Client: The target is a HIT domain-containing protein from Bacillales, with this sequence: MTVNHKLEGMECMGCALAKKDLSVHVVYEDEFVCCILDHDPFNEGHTLILPKQHFRYVDEFDSETAIAVMKASQLLSKALKNIFNPNGITVCQNGGTIDELSHYHMHIVPRYENQSFASFYTEEPWDNEDLKEKLPRTRNELAKVISELF

The starting design is a minibinder of 78 residues: MRSVKEKIAELAARNENARRALEEYRRYVERHGVEPLSDETAYQILSLVARFSERNGGKASRIIVSIGRYLLEEAARQ

How does it sit on the target?

Consultant: All the structures and effects discussed here are computed from models of the binding interface, not measured. The binder mainly uses helices 3 and 4 and the loop between them. Its Phe52, Ile64, Ile67 and Leu71 cover a hydrophobic patch formed by target Met13, Leu17 and Leu22. Binder Asn56, Lys59 and Ser61 hydrogen-bond to the backbone of the target loop from Asp99 to Ser102, while binder Arg62 forms salt bridges with target Asp38, Asp40 and Glu100. From helix 2, binder Glu24 and Arg31 pair with target Lys132 and Glu129, respectively.

Client: The first mutant combines p.Arg27His and p.Ser66Gln. What happens?

Consultant: Binder Arg27, in helix 2, only grazes target Asp127, while Ser66, in helix 4, rests against target His39 and Asp40. The pair is predicted to be deleterious, so the starting design remains the incumbent, meaning the best so far. The mutant cannot be placed reliably on the target. Glutamine may be too large for the space serine occupies, but the effects of the two replacements cannot be separated.

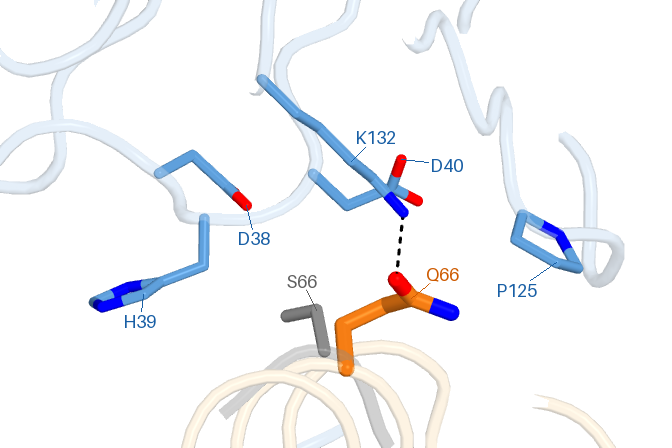
The p.Ser66Gln site, with the old side chain in gray, the new one in orange, and target residues including Asp38, His39 and Asp40 in blue. Throughout, dashed lines are the polar contacts of just the one model drawn; the text follows the consensus of the predictions, so the two can differ.

Client: What about p.Phe52Leu, in helix 3?

Consultant: The phenylalanine ring lies against target Glu11, Cys12, Met13 and Leu22. Leucine here is predicted to be deleterious, and the incumbent stands. It keeps target Glu11 through Met13 and adds Met10, but no longer reaches Leu22. Among other shifts, binder Lys59 loses its hydrogen bond to target Asp99. The broad ring probably spans this patch better than a smaller, branched side chain.

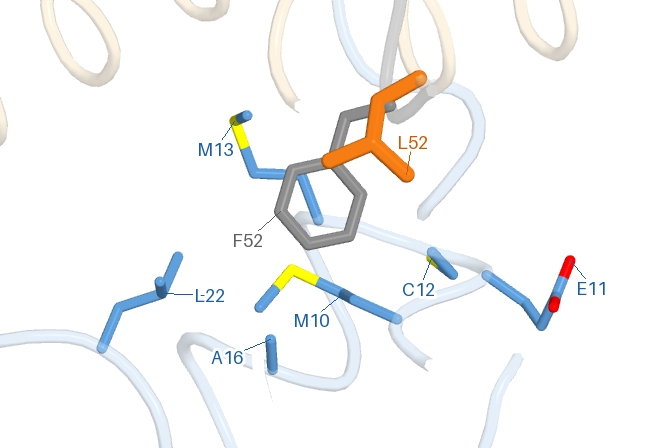
Replacement p.Phe52Leu beside target Met10, Glu11, Cys12, Met13, Ala16 and Leu22.

Client: How do p.Ile63Tyr and p.Ile64Lys fare together?

Consultant: Both are in helix 4, where Ile63 contacts target Glu100 and His105, and Ile64 contacts target Met13. This mutant is predicted to be strongly deleterious and is dropped. There is no dependable bound arrangement from which to read contacts. Tyrosine might crowd the site, or lysine might bring a charge onto a hydrophobic surface, but neither can be singled out.

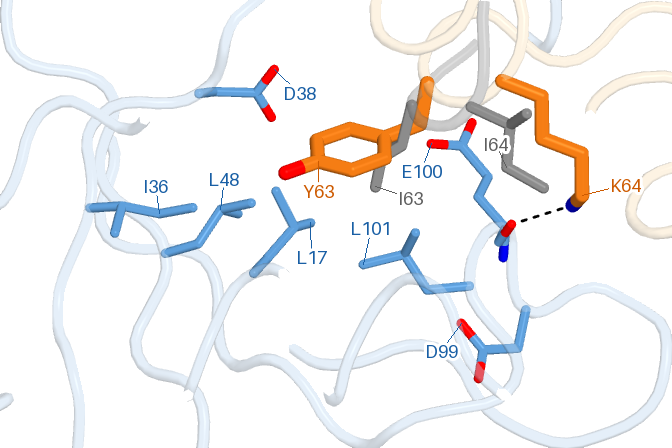
Replacements p.Ile63Tyr and p.Ile64Lys among target residues including Leu17, Asp38, Glu100 and Leu101.

Client: And p.Arg55Gly with p.Lys59Arg?

Consultant: Binder Arg55, in helix 3, leans on target Glu11, and Lys59, in the loop, hydrogen-bonds to the backbone of target Asp99. The combination is predicted to be beneficial and becomes the incumbent. Gly55 hardly meets Glu11, but Arg59 keeps the Asp99 bond, lies against target Thr97 and bonds to its backbone too. Binder Phe52 also gains contact with target Ala16, and binder Ile63 with target Leu101. Arginine's forked tip may suit this run of backbone carbonyls, although the credit belongs to the pair.

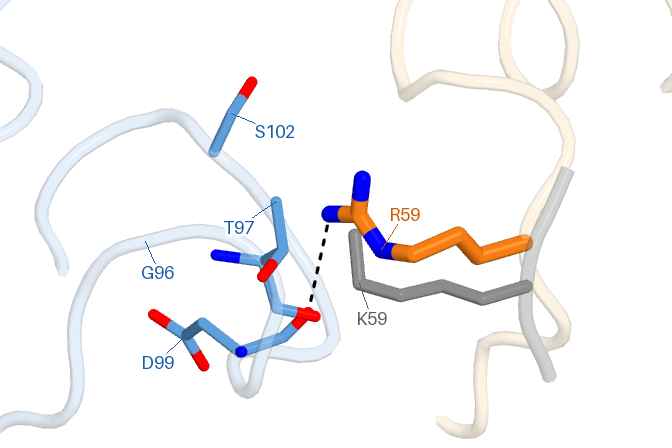
Replacement p.Lys59Arg near target Gly96, Thr97, Asp99 and Ser102.

Client: In the same binder loop, what does p.Ser61Asn do?

Consultant: Ser61 nestles against target Glu100 and hydrogen-bonds to its backbone. The replacement is predicted to be strongly deleterious, so serine stays. Asparagine still makes the bond but loses the packing. That suggests a close fit in which side-chain size matters as well as hydrogen bonding.

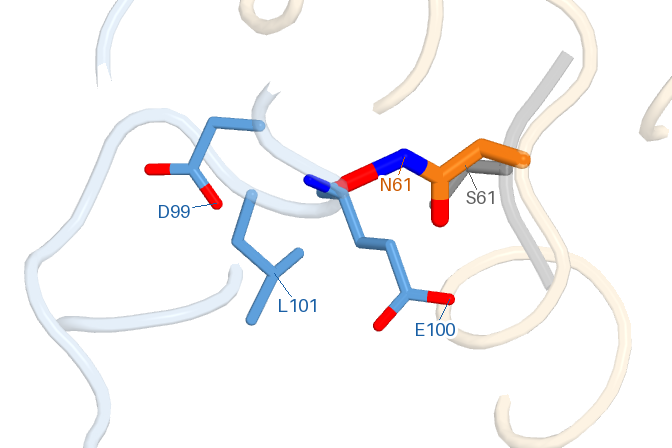
Replacement p.Ser61Asn with target Asp99, Glu100 and Leu101.

Client: What is the prediction for p.Tyr43Ala?

Consultant: Tyr43 sits in helix 3 and makes no consistent contact with the target. Alanine is predicted to be beneficial and joins the incumbent. It has no consistent contact either, and elsewhere binder Tyr70 loses its packing against target Ser23. The contacts do not explain this gain.

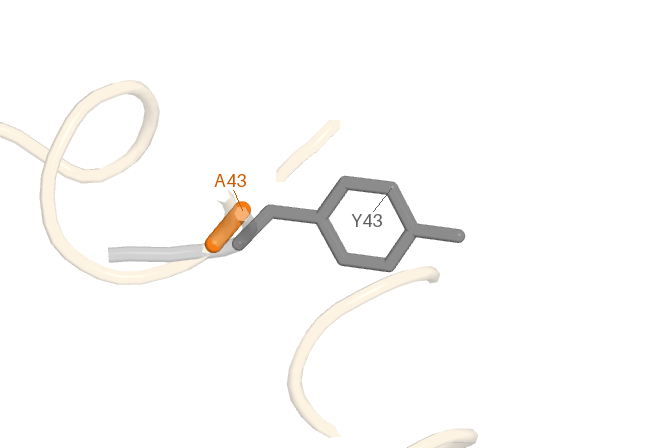
Replacement p.Tyr43Ala, with no target residue near enough to be drawn.

Client: How about p.Tyr70Ser, in helix 4?

Consultant: In the incumbent, Tyr70 lies across target Val24, His25 and His39 and hydrogen-bonds to His25. Swapping it for serine is predicted to be strongly deleterious, and tyrosine is retained. Ser70 merely brushes His39, and binder Glu24 and Arg31 lose their salt bridges to target Lys132 and Glu133. Serine also has a hydroxyl, but apparently cannot supply the reach and surface of the aromatic ring.

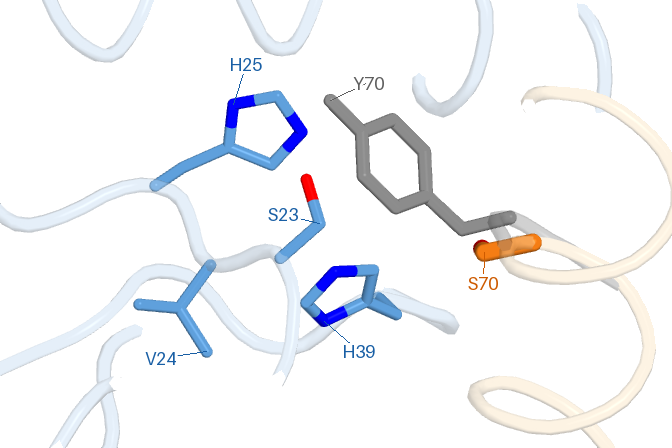
Replacement p.Tyr70Ser facing target Ser23, Val24, His25 and His39.

Client: Over in helix 2, what comes of p.Arg31Gln?

Consultant: Arg31 at this stage rests on target Glu129 and forms a salt bridge with target Glu133. Glutamine is predicted to be strongly deleterious and is not kept. It makes no lasting target contact. Binder Glu24 also loses its bridge to target Lys132, and binder Tyr70 its packing against target His25. In this incumbent, arginine may help hold helix 2 against the target's acidic helix.

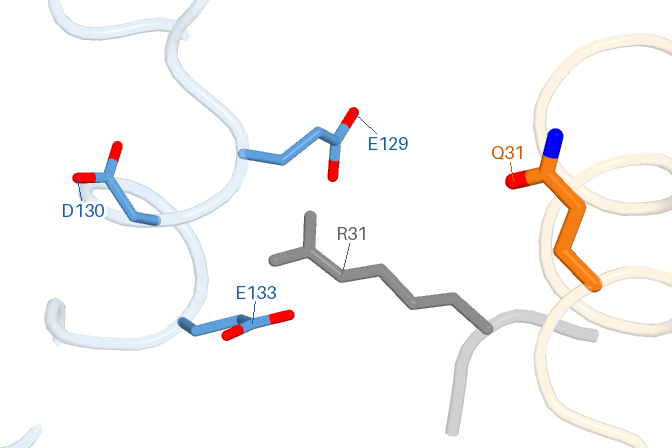
Replacement p.Arg31Gln near target Glu129, Asp130 and Glu133.

Client: What if p.Arg59His is combined with p.Ile64Ala?

Consultant: Binder Arg59 bonds to the backbone of target Thr97 and Asp99, while Ile64 now touches target Met13 and Leu101. Together the replacements are predicted to be strongly deleterious, leaving the incumbent in place. The mutant's position on the target is uncertain. Histidine may fall short of the backbone and alanine may leave a hydrophobic gap, and either or both could be responsible.

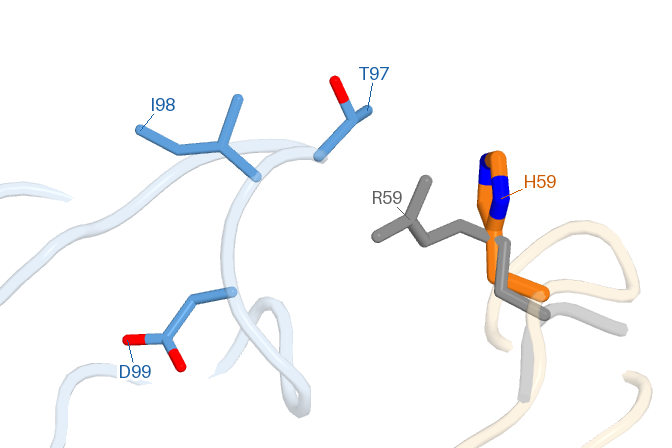
Replacement p.Arg59His, with the mutant overlaid on the earlier design's pose, beside target Thr97, Ile98 and Asp99.

Client: How does p.Ile67Val compare?

Consultant: From helix 4, Ile67 contacts target Met13, Leu17, Val24 and His39. The change is predicted to be beneficial, and this mutant is the new incumbent. Valine gives up Val24 and keeps the rest. The salt bridges from binder Glu24 to target Lys132 and from binder Arg31 to target Glu133 disappear, so neither seems indispensable. Being one carbon smaller may let valine settle more comfortably, though the contacts alone do not show why.

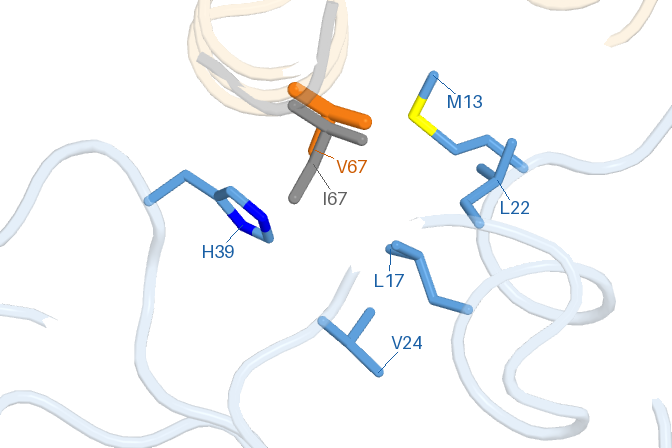
Replacement p.Ile67Val amid target Met13, Leu17, Leu22, Val24 and His39.

Client: What does p.Arg31Tyr do on that background?

Consultant: Arg31 now both touches and forms a salt bridge with target Glu129. Tyrosine is predicted to be neutral, so the incumbent keeps arginine. Tyr31 has no stable target contact, binder Tyr70 stops packing against target His25, and binder Arg51 picks up target Glu8. Since glutamine also loses contact and fares much worse, a positive charge here is not always required. Arginine may matter less once its Glu133 bridge is gone, but both the background and the replacement differ between these mutants.

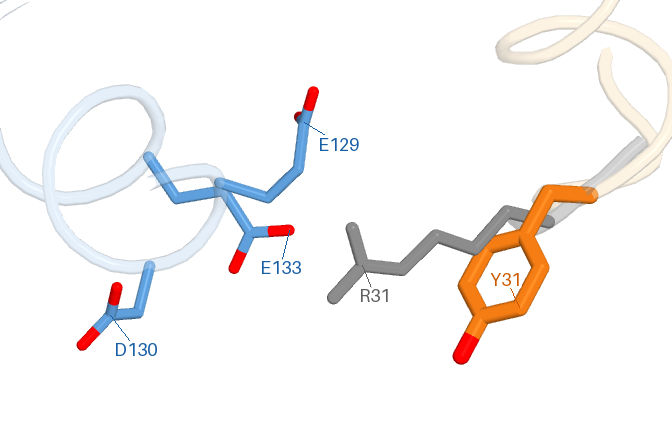
Replacement p.Arg31Tyr alongside target Glu129, Asp130 and Glu133.

Client: And p.Arg69Asp, in helix 4?

Consultant: Arg69 forms a salt bridge with target Glu129 but also lies near the positive charge of target Lys132. Reversing its charge is predicted to be deleterious, and the incumbent is unchanged. Asp69 loses the bridge and scarcely reaches Lys132, while binder Arg51 gains a bond to the backbone of target Met10. A plausible cost is repulsion from Glu129 without a compensating pairing with Lys132.

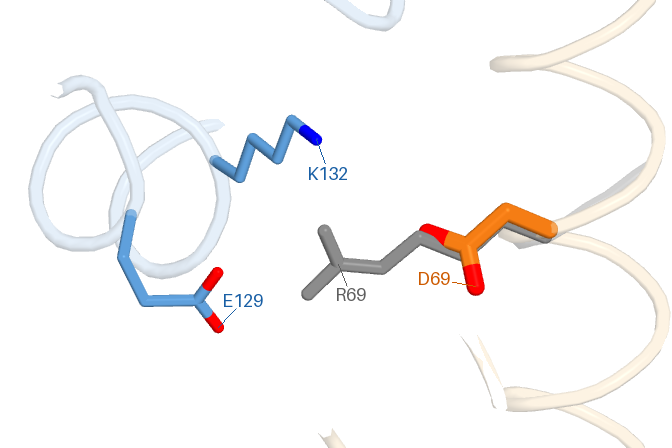
Replacement p.Arg69Asp with target Glu129 and Lys132.

Client: Back in the loop, how does p.Ser61Arg fare?

Consultant: Ser61 still sits against target Glu100, bonded to its backbone. This replacement is predicted to be strongly deleterious and is set aside. Arginine touches Glu100, but its backbone bond goes to target Asp99, and binder Ile64 loses target Leu101. Together with the asparagine result, this suggests that larger side chains disturb the fit between the two loops.

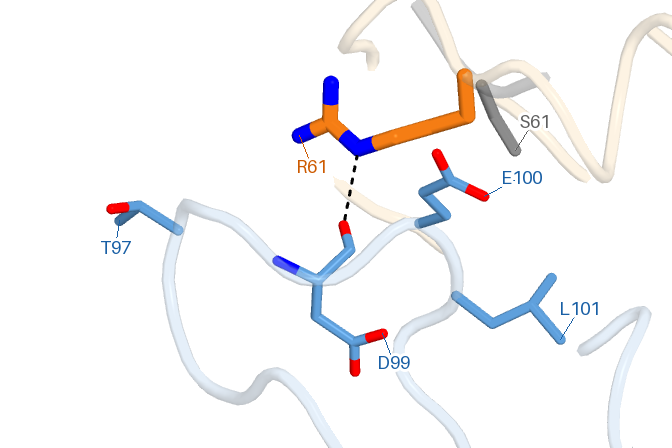
Replacement p.Ser61Arg beside target Thr97, Asp99, Glu100 and Leu101.

Client: What about p.Lys7Glu plus p.Ala60Pro?

Consultant: Neither Lys7, in helix 1, nor Ala60, in the binder loop, engages the target consistently. The pair is predicted to be neutral and is not carried forward. The new residues form no regular contacts either, which may be why they are tolerated together.

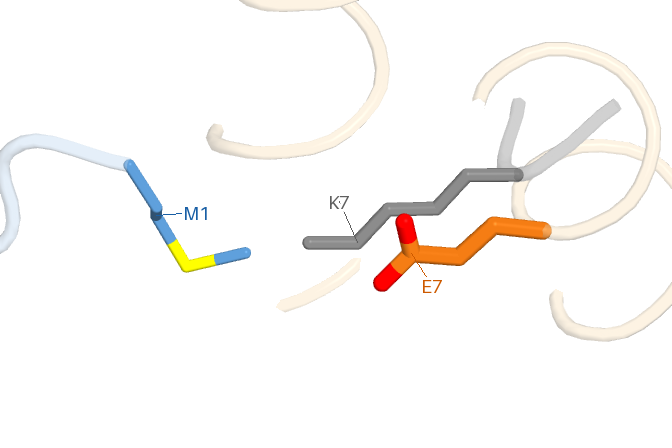
Replacement p.Lys7Glu with target Met1.

Client: What follows from p.Glu24Arg, in helix 2?

Consultant: Glu24 by now has only a glancing contact with target Lys132. The effect is predicted to be neutral, so glutamate stays. Arg24 lies against target Pro125 and Asp127 and forms a salt bridge with the latter. Binder Arg20 and Glu73 gain bridges to target Glu124 and Lys132, but binder Arg31 loses its bridge to target Glu129, and binder Tyr70 its packing against target His25. The gains and losses appear to cancel.

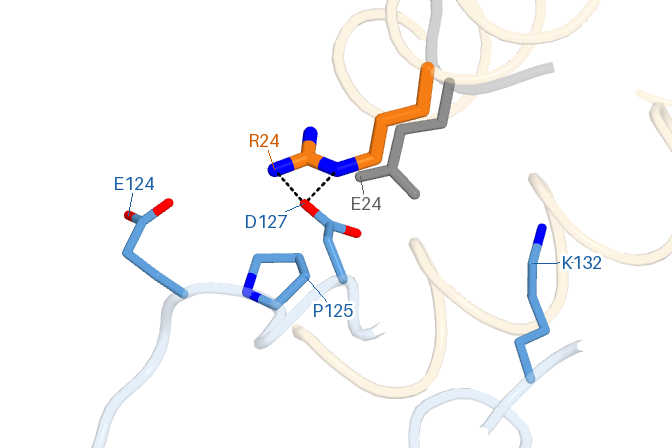
Replacement p.Glu24Arg near target Glu124, Pro125, Asp127 and Lys132.

Client: How does p.Arg69Leu turn out?

Consultant: As before, Arg69 pairs with target Glu129 and sits close to target Lys132. Leucine is predicted to be neutral and does not displace the incumbent. It loses the salt bridge and only skims Lys132, much as aspartate does. That points to aspartate's negative charge, or its poorer fit in a helix, as a likelier cause of the earlier penalty than the missing bridge.

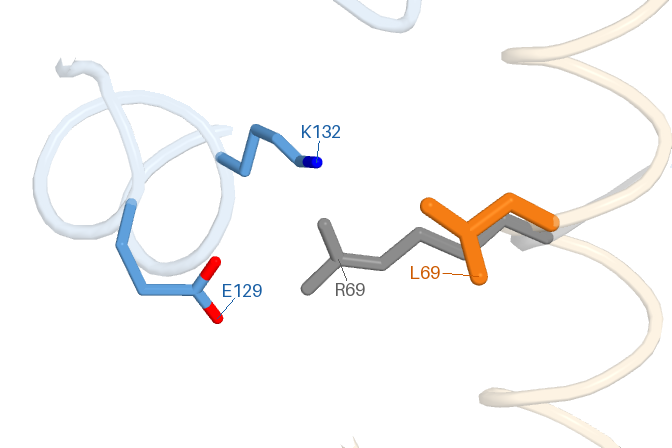
Replacement p.Arg69Leu next to target Glu129 and Lys132.

Client: And p.Phe52Arg?

Consultant: The ring now covers target Glu11, Cys12, Met13, Ala16 and Leu22. Putting arginine there is predicted to be strongly deleterious, so phenylalanine remains. Arg52 bonds to the backbone of target Met10 and keeps Glu11 and Met13, but leaves Cys12, Ala16 and Leu22. Binder Tyr70 also loses its packing against target His25. As with leucine, a new contact at Met10 seems a poor exchange for coverage of the hydrophobic patch.

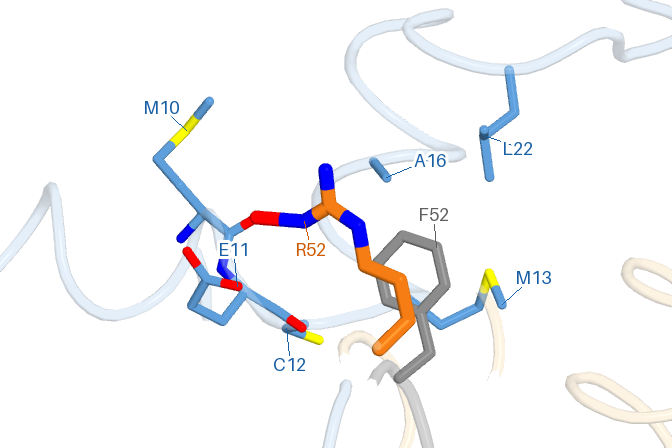
Replacement p.Phe52Arg among target Met10, Glu11, Cys12, Met13, Ala16 and Leu22.

Client: Which design comes out best overall?

Consultant: The one carrying p.Tyr43Ala, p.Arg55Gly, p.Lys59Arg and p.Ile67Val. Relative to the start, this set is predicted to be strongly beneficial, and the interface is modelled with confidence. Its sequence is: MRSVKEKIAELAARNENARRALEEYRRYVERHGVEPLSDETAAQILSLVARFSEGNGGRASRIIVSVGRYLLEEAARQ

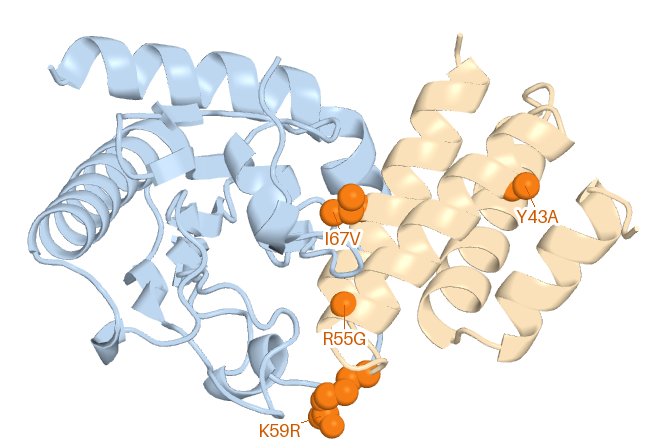
The whole final complex, with the target in pale blue, the binder in pale orange, and side chains that differ from the start as orange spheres.

Client: So what does this target want from a binder?

Consultant: The predictions favor aromatic rings at binder positions 52 and 70: phenylalanine over the target patch around Met13 and Leu22, and tyrosine against target His25 and His39. Between them, they favor branched hydrophobic side chains, with valine preferred to isoleucine at 67. Ile63 and Ile64 fit that picture, though they are changed only in double mutants.

Along the target loop from Thr97 to Ser102, the models favor hydrogen bonds to the backbone, from a small serine at binder position 61 and from arginine at 59, the latter in combination with glycine at 55. Binder Asn56 bonds to that loop too, and binder Arg62 engages the acidic cluster of target Asp38, Asp40 and Glu100, but no mutant tests either.

Binder positions 24 and 69 look more forgiving, and extra salt bridges there need not improve predicted binding. Arginine is the safer choice at 31, and alanine is favored over tyrosine at 43 for no evident reason. The predictions argue against losing either aromatic ring, enlarging Ser61, or placing aspartate at 69 near target Glu129.